A proline sits in a loop at one end of this binding site, between a helix and an exposed strand. The target is barstar from Crossiella, an inhibitor of the ribonuclease barnase, and its designed partner is a 64-residue minibinder. All structures and binding effects here come from computation, not measurement.

Target sequence: MTPVEHVVDGSTLRTGRAALAAFAEALSFPDYFGGNLDALYDCLTDLSWLPAVEHHVHWTHAEVLRRNDPDAFAGISEVLADAVAANPLLTVRVTA

Starting binder: NEEDEPVTLLIKIYNLGAAPIPFAIYDKDGNFLAAERAEGGSLEELFEEIAEFVREYARERRAQ

The predicted pose of the binder on its target:
């Protein structure tokens, strides 16, 4: 089974709210996604609306959020790491 | 120049007894860089995955 690649383009994501929306779009989160860190974790550890294959997420230009909203960057980062630990089909890479 | 600086990474390994072994990588300032798994669950595979990341990370730093 071929892994699916997802890109979260961070070049314009200056707030946690914008970043959460970008993750929801990149991974096609369901309409009930509440736009918060708990909801992000729940969706990332679910992924049942996507094919049952590996999902590789690449967050590009992530320093935009880090510089503009460092608390959101830290919170999202923690959720991403925890979600990968809990979901064997998910990996994440981050680049500036 | 960044080519001459040491490569410093923080590695968080969640469960060495697991297969696969989940781990996360952070830069010298604690910024999140990746979360992946060593699929076979052995320490040898874990360090090979880490080594591959380090090679790519160092290469990308030189390209910036």
């Amino acid at each position: 089974m071929t892994p699916v690649e997802h890109v979260v383009d961070g070049s314009t994501l200056r707030t946690g709210r914008a970043a959460l929306a970008a993750f929801a779009e990149a991974l096609s989160f369901p309409d009930y996604f509440g736009g918060n860190l708990d909801a992000l974790y729940d969706c990332l550890t679910d992924l049942s609306w996507l094919p049952a294959v590996e999902h590789h997420v690449h967050w590009t230009h992530a320093e935009v959020l880090r510089r503009n909203d460092p608390d959101a960057f830290a919170g999202i980062s923690e959720v991403l790491a925890d979600a990968v630990a809990a979901n064997p089909l998910l990996t994440v890479r981050v680049t500036a | 120049n960044e080519e001459d600086e040491p490569v410093t990474l923080l590695i968080k390994i969640y469960n060495l007894g697991a297969a696969p072994i989940p781990f996360a990588i952070y830069d010298k300032d604690g910024n999140f860089l990746a979360a992946e798994r060593a699929e076979g669950g052995s320490l040898e595979e874990l360090f090979e995955e880490i080594a591959e990341f380090v090679r790519e990370y160092a290469r990308e730093r030189r390209a910036q």

The binder's third strand pairs with the target's strand, with backbone hydrogen bonds from binder L33 and A35 to target V94 and V92. Binder F32 lies between the target's helix and strand, Y14 and P22 rest on the helix, and R37 reaches the loop holding the proline, target P88. Each design is made from the best so far, called the reference, and compared with it.

## Design 1: R37->V

Relative to the reference, R37->V is predicted to bind about the same and is not kept. Arginine hydrogen-bonds to the backbone of target V84, N87, P88 and L90, while valine only packs against P88. Binder P20 also gains contact with that proline, and binder Y14 loses target A81. Arginine's bonds may barely repay the cost of immobilizing and desolvating a long, charged side chain.

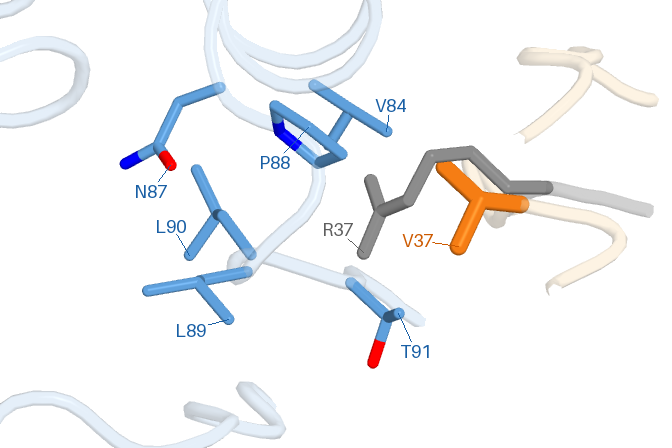
Binder R37->V near target V84, N87, P88 and L90, with the old side chain gray, the new one orange and target residues blue. Throughout, dashed lines are the polar contacts of just the one model drawn; the text goes by what most predictions agree on, which may be fewer bonds.

## Design 2: Y14->F/F32->V

The Y14->F/F32->V variant is computed to bind far worse and is discarded. In the reference, binder Y14 covers target A81 and A85, and binder F32 meets target S77, L80, A81, V92 and V94. The variant cannot be placed reliably. Valine may underfill the hydrophobic patch, but losing the tyrosine hydroxyl could also matter.

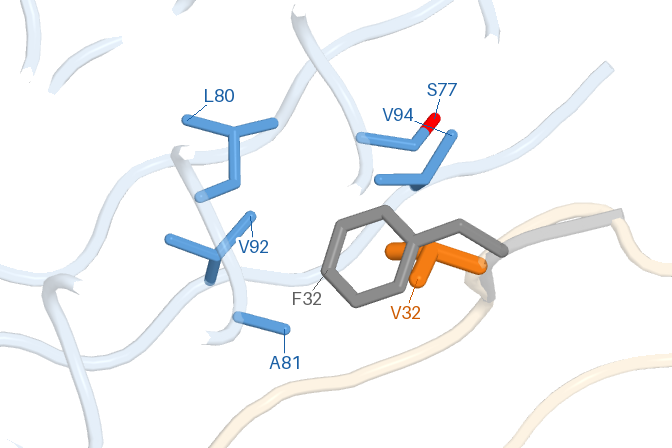
Binder F32->V beside target S77, L80, A81, V92 and V94.

## Design 3: E60->S

After E60->S, the binder is expected to match the reference in affinity, so the reference stands. This glutamate on the binder's helix only grazes target T95, and serine makes no lasting contact. There seems to be little to lose here.

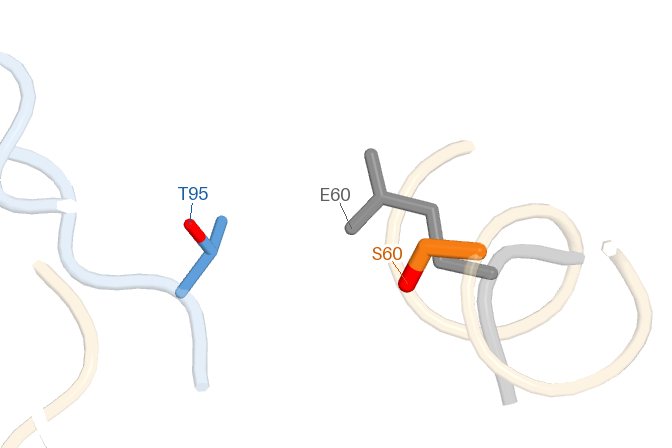
Binder E60->S near target T95.

## Design 4: N31->D/L33->M

Modeling suggests that the binder retains its affinity upon N31->D/L33->M, and neither mutation is kept. In a binder loop, aspartate preserves asparagine's packing against target R66, adds a salt bridge to it and touches target F73. Methionine keeps the backbone bond to target V94. Surface salt bridges often yield little because water already stabilizes both charges, which may apply here.

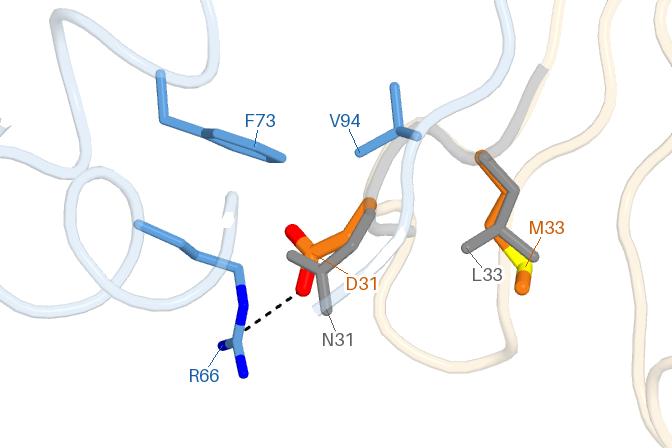
Binder N31->D/L33->M with target R66, F73 and V94.

## Design 5: F32->L

F32->L is predicted to bind about as well as the reference, which stays in place. Leucine still meets target S77, L80 and V94, but not A81 or V92. Binder N31 and A34 also lose their packing on target R66 and R93. A fairly large aliphatic side chain apparently covers enough of this patch to replace the ring.

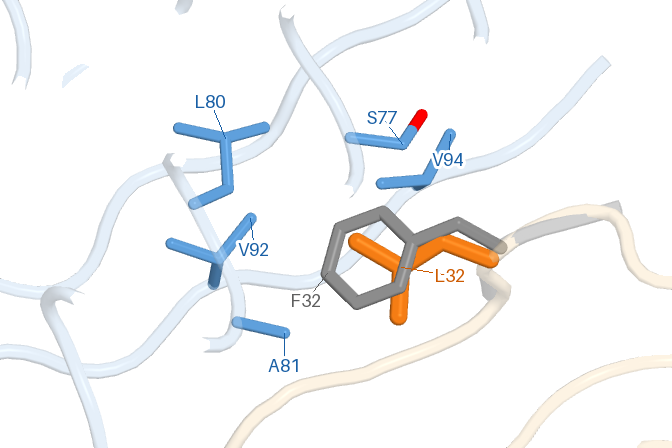
Binder F32->L among target S77, L80, A81, V92 and V94.

## Design 6: P22->Y

The P22->Y variant is judged far worse in predicted binding and is dropped. Proline, on the binder's second strand, lies against target A85, whereas the tyrosine variant has no dependable bound arrangement. A large ring may not fit so close to the target's helix.

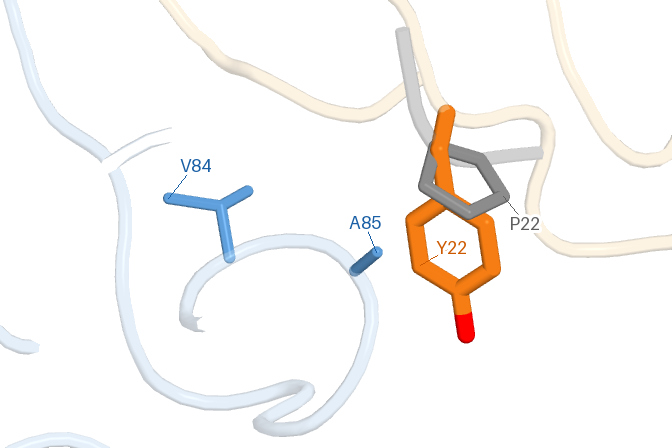
Binder P22->Y next to target V84 and A85.

## Design 7: L33->K

After L33->K, computed affinity is on a par with the reference, and leucine stays. Both residues hydrogen-bond to target V94 through the backbone. That bond needs no particular side chain, which probably explains why lysine, like methionine earlier, is tolerated.

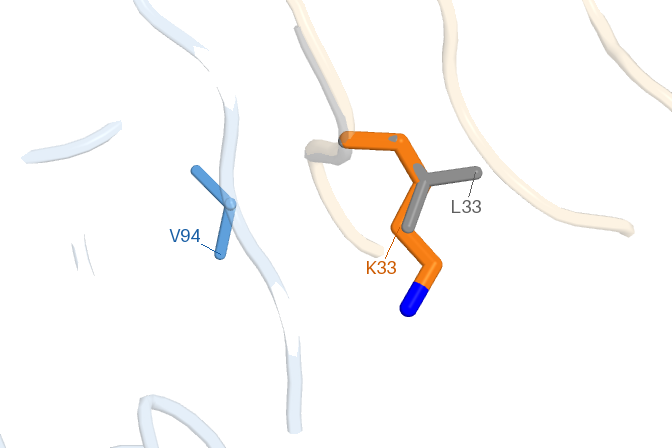
Binder L33->K opposite target V94.

## Design 8: A24->T

Modeling suggests that the binder loses affinity upon A24->T, so it is not adopted. Alanine, on the second strand, only brushes target A81. Threonine packs against it, but binder Y14 loses both target A81 and A85. The branched side chain seems to gain its contact at the expense of more useful ones nearby.

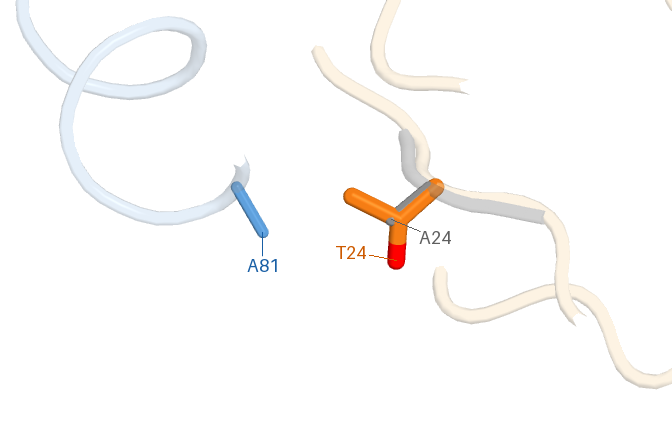
Binder A24->T beside target A81.

## Design 9: Y14->M/Y26->M

Relative to the reference, Y14->M/Y26->M is predicted to bind worse and is set aside. Binder Y14, on the first strand, rests on target A81 and A85, while binder Y26, on the second, just reaches target A81. No reliable complex emerges with the methionines. Flexible chains may cover the helix less well than flat rings, though either mutation could be responsible.

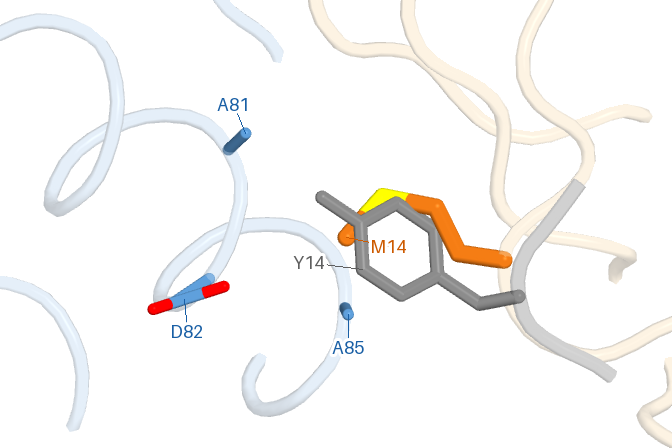
Binder Y14->M near target A81, D82 and A85.

## Design 10: A24->F/R37->W

The A24->F/R37->W variant is computed to bind far worse and goes no further. Large rings replace both the alanine near target A81 and the arginine bonded to the target's loop, and the binder's placement becomes uncertain. Crowding at binder position 24 would fit the threonine result, but tryptophan may contribute too.

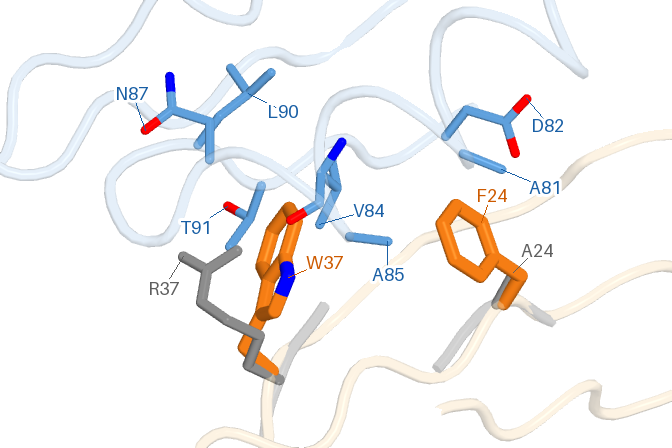
Binder A24->F/R37->W laid onto the earlier design's pose, near target A81, V84, A85, N87 and L90.

## Design 11: R37->H

After R37->H, the binder is expected to show a large gain in affinity, and this design becomes the reference. Histidine keeps the hydrogen bonds to the backbone of target V84 and N87 and gives up those to P88 and L90. It now packs against V84 as well as P88. Its compact ring plausibly combines polar bonding with close packing, at less cost in flexibility and desolvation than arginine.

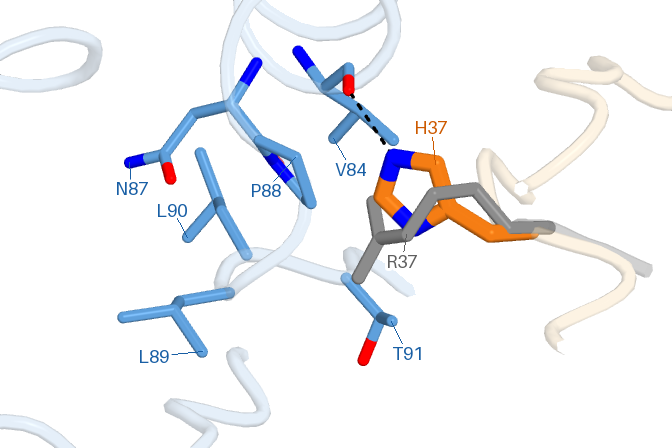
Binder R37->H with target V84, N87, P88 and L90.

## Design 12: N31->Y/A35->Q

Modeling suggests a large loss of affinity upon N31->Y/A35->Q, and the pair is rejected. In the reference, binder N31 touches target R66, while binder A35 packs against target V84 and bonds to the V92 backbone. The variant settles into no trustworthy position. Glutamine may be too large where the strands pair, although its effect cannot be separated from tyrosine's.

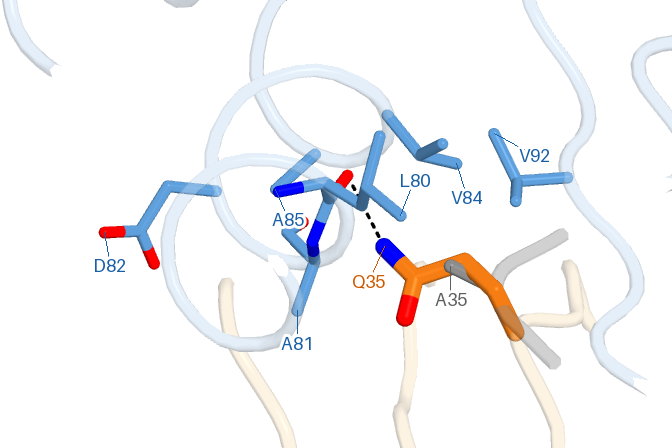
Binder A35->Q near target L80, A81, V84 and V92.

## Design 13: H37->I

Against the reference, H37->I is predicted to bind far worse, so histidine stays. Isoleucine still touches target P88 but loses the packing on V84 and the bonds to the V84 and N87 backbone. Binder Y14 also loses target A81. As with valine, a purely hydrophobic side chain seems unable to supply histidine's mix of bonding and fit.

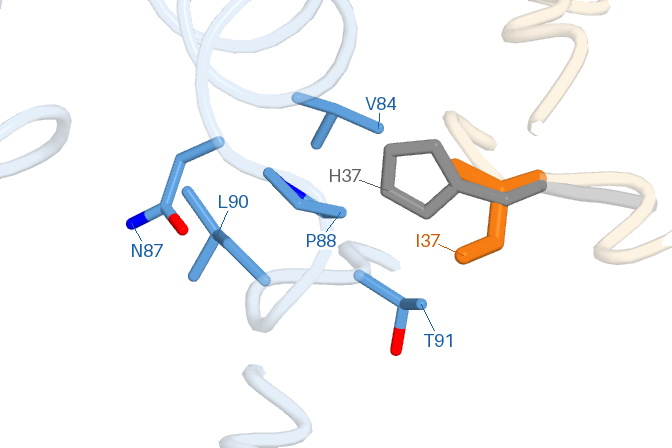
Binder H37->I beside target V84, N87 and P88.

## Design 14: A34->L

The A34->L variant is judged worse in modeled binding and is not kept. Either side chain on the third strand packs against target R93, but with leucine, binder H37 loses its bond to the target N87 backbone. The added bulk may shift the strand, although that lost bond need not be the cause.

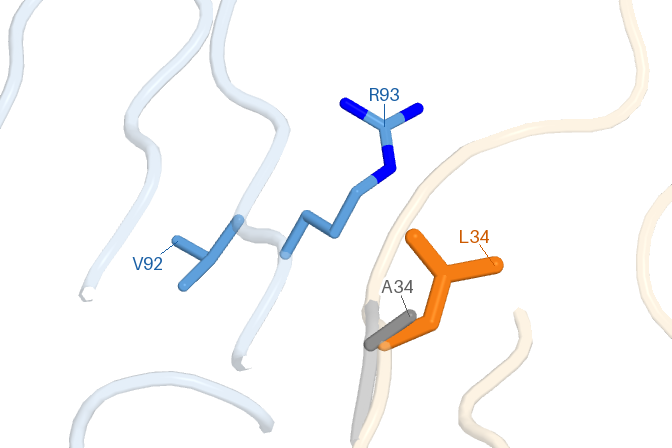
Binder A34->L next to target V92 and R93.

## Design 15: P22->V/N31->Q

After P22->V/N31->Q, predicted affinity falls far below the reference, and both mutations are dropped. Binder P22 and N31 touch target A85 and R66, respectively, but the variant's placement is too uncertain to assign contacts. The earlier P22->Y result casts suspicion on replacing proline, without clearing glutamine.

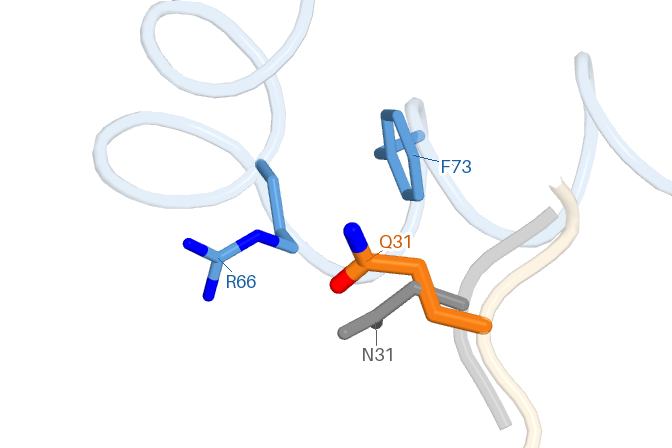
Binder N31->Q near target R66 and F73.

## Design 16: P22->K

Modeling suggests that the binder loses much of its affinity upon P22->K, so proline stays. Lysine keeps the packing on target A85 and adds a hydrogen bond to its backbone, while binder E56 gains packing on target R93. However, binder Y14 loses target A81 and A85. Proline's value may lie in a compact shape that lets this tyrosine reach the helix.

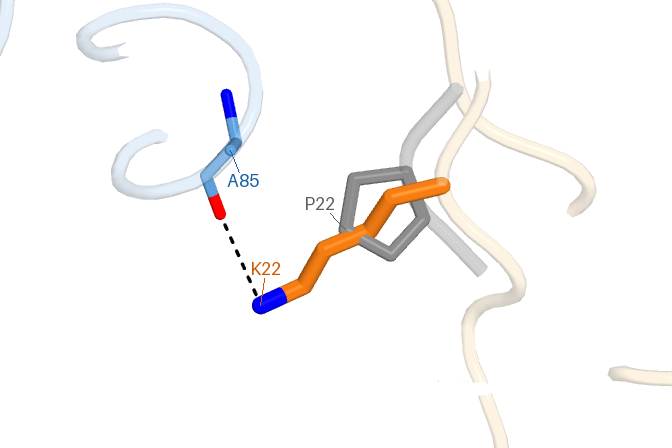
Binder P22->K beside target A85.

## Design 17: I21->Q/E36->M

Relative to the reference, I21->Q/E36->M is predicted to bind better, and both mutations are kept. Binder position 21, on the second strand, has no lasting target contact before or after. On the third strand, glutamate packs against target T91, whereas methionine only skims V84 and T91. Binder H37 loses its bond to target N87, and binder E39 no longer lies near the like-charged target E54. Reduced repulsion may help, but the contacts do not clearly explain the gain, and neither mutation can be credited alone.

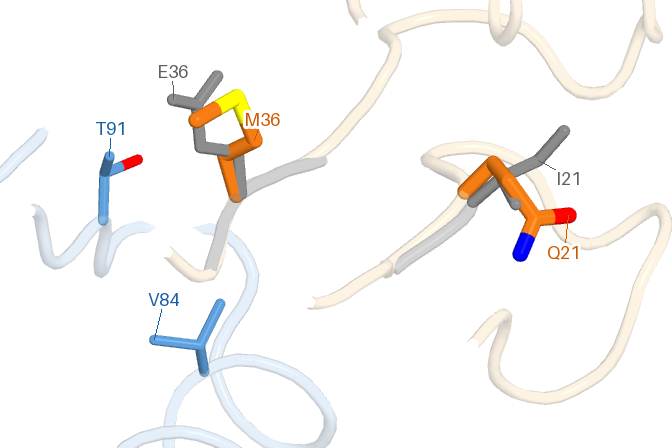
Binder I21->Q/E36->M with target V84 and T91.

## The resulting binder

The best design overall carries I21->Q/E36->M/R37->H. It is predicted to bind far better than the starting binder, with a confidently modeled interface.

Final binder: NEEDEPVTLLIKIYNLGAAPQPFAIYDKDGNFLAAMHAEGGSLEELFEEIAEFVREYARERRAQ

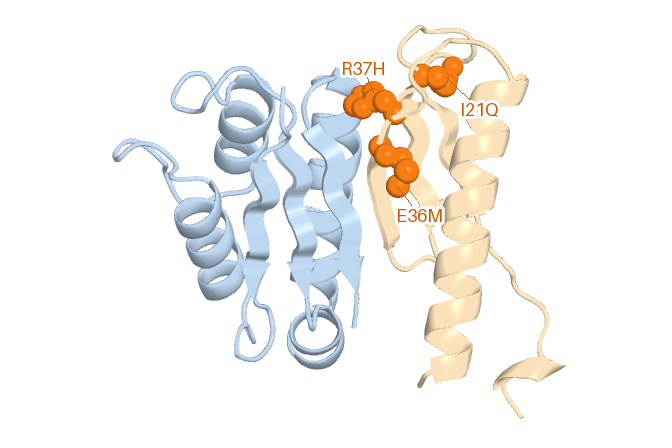
The whole final complex, with the target pale blue, the binder pale orange and side chains that differ from the start as orange spheres.

For this target, the predictions favor a binder that pairs with the exposed strand and fits closely over the neighboring helix and loop. Binder positions 33 and 35 supply backbone bonds to target V94 and V92. Position 33 accepts varied side chains, while alanine is the safest choice at 35. Binder position 32 suits a large hydrophobic residue, either phenylalanine or leucine, and binder Y14 and P22 cover the helix around target A81 and A85. At binder position 37, histidine is the best residue tried, bonding to the target V84 backbone while packing against V84 and P88. Binder Q21 and M36 are favored as a pair.

The predictions argue against replacing binder P22 or enlarging binder A24 or A34. An extra hydrogen bond or salt bridge does not by itself improve predicted binding, and new contacts are best avoided when they cost binder Y14 its place on the helix.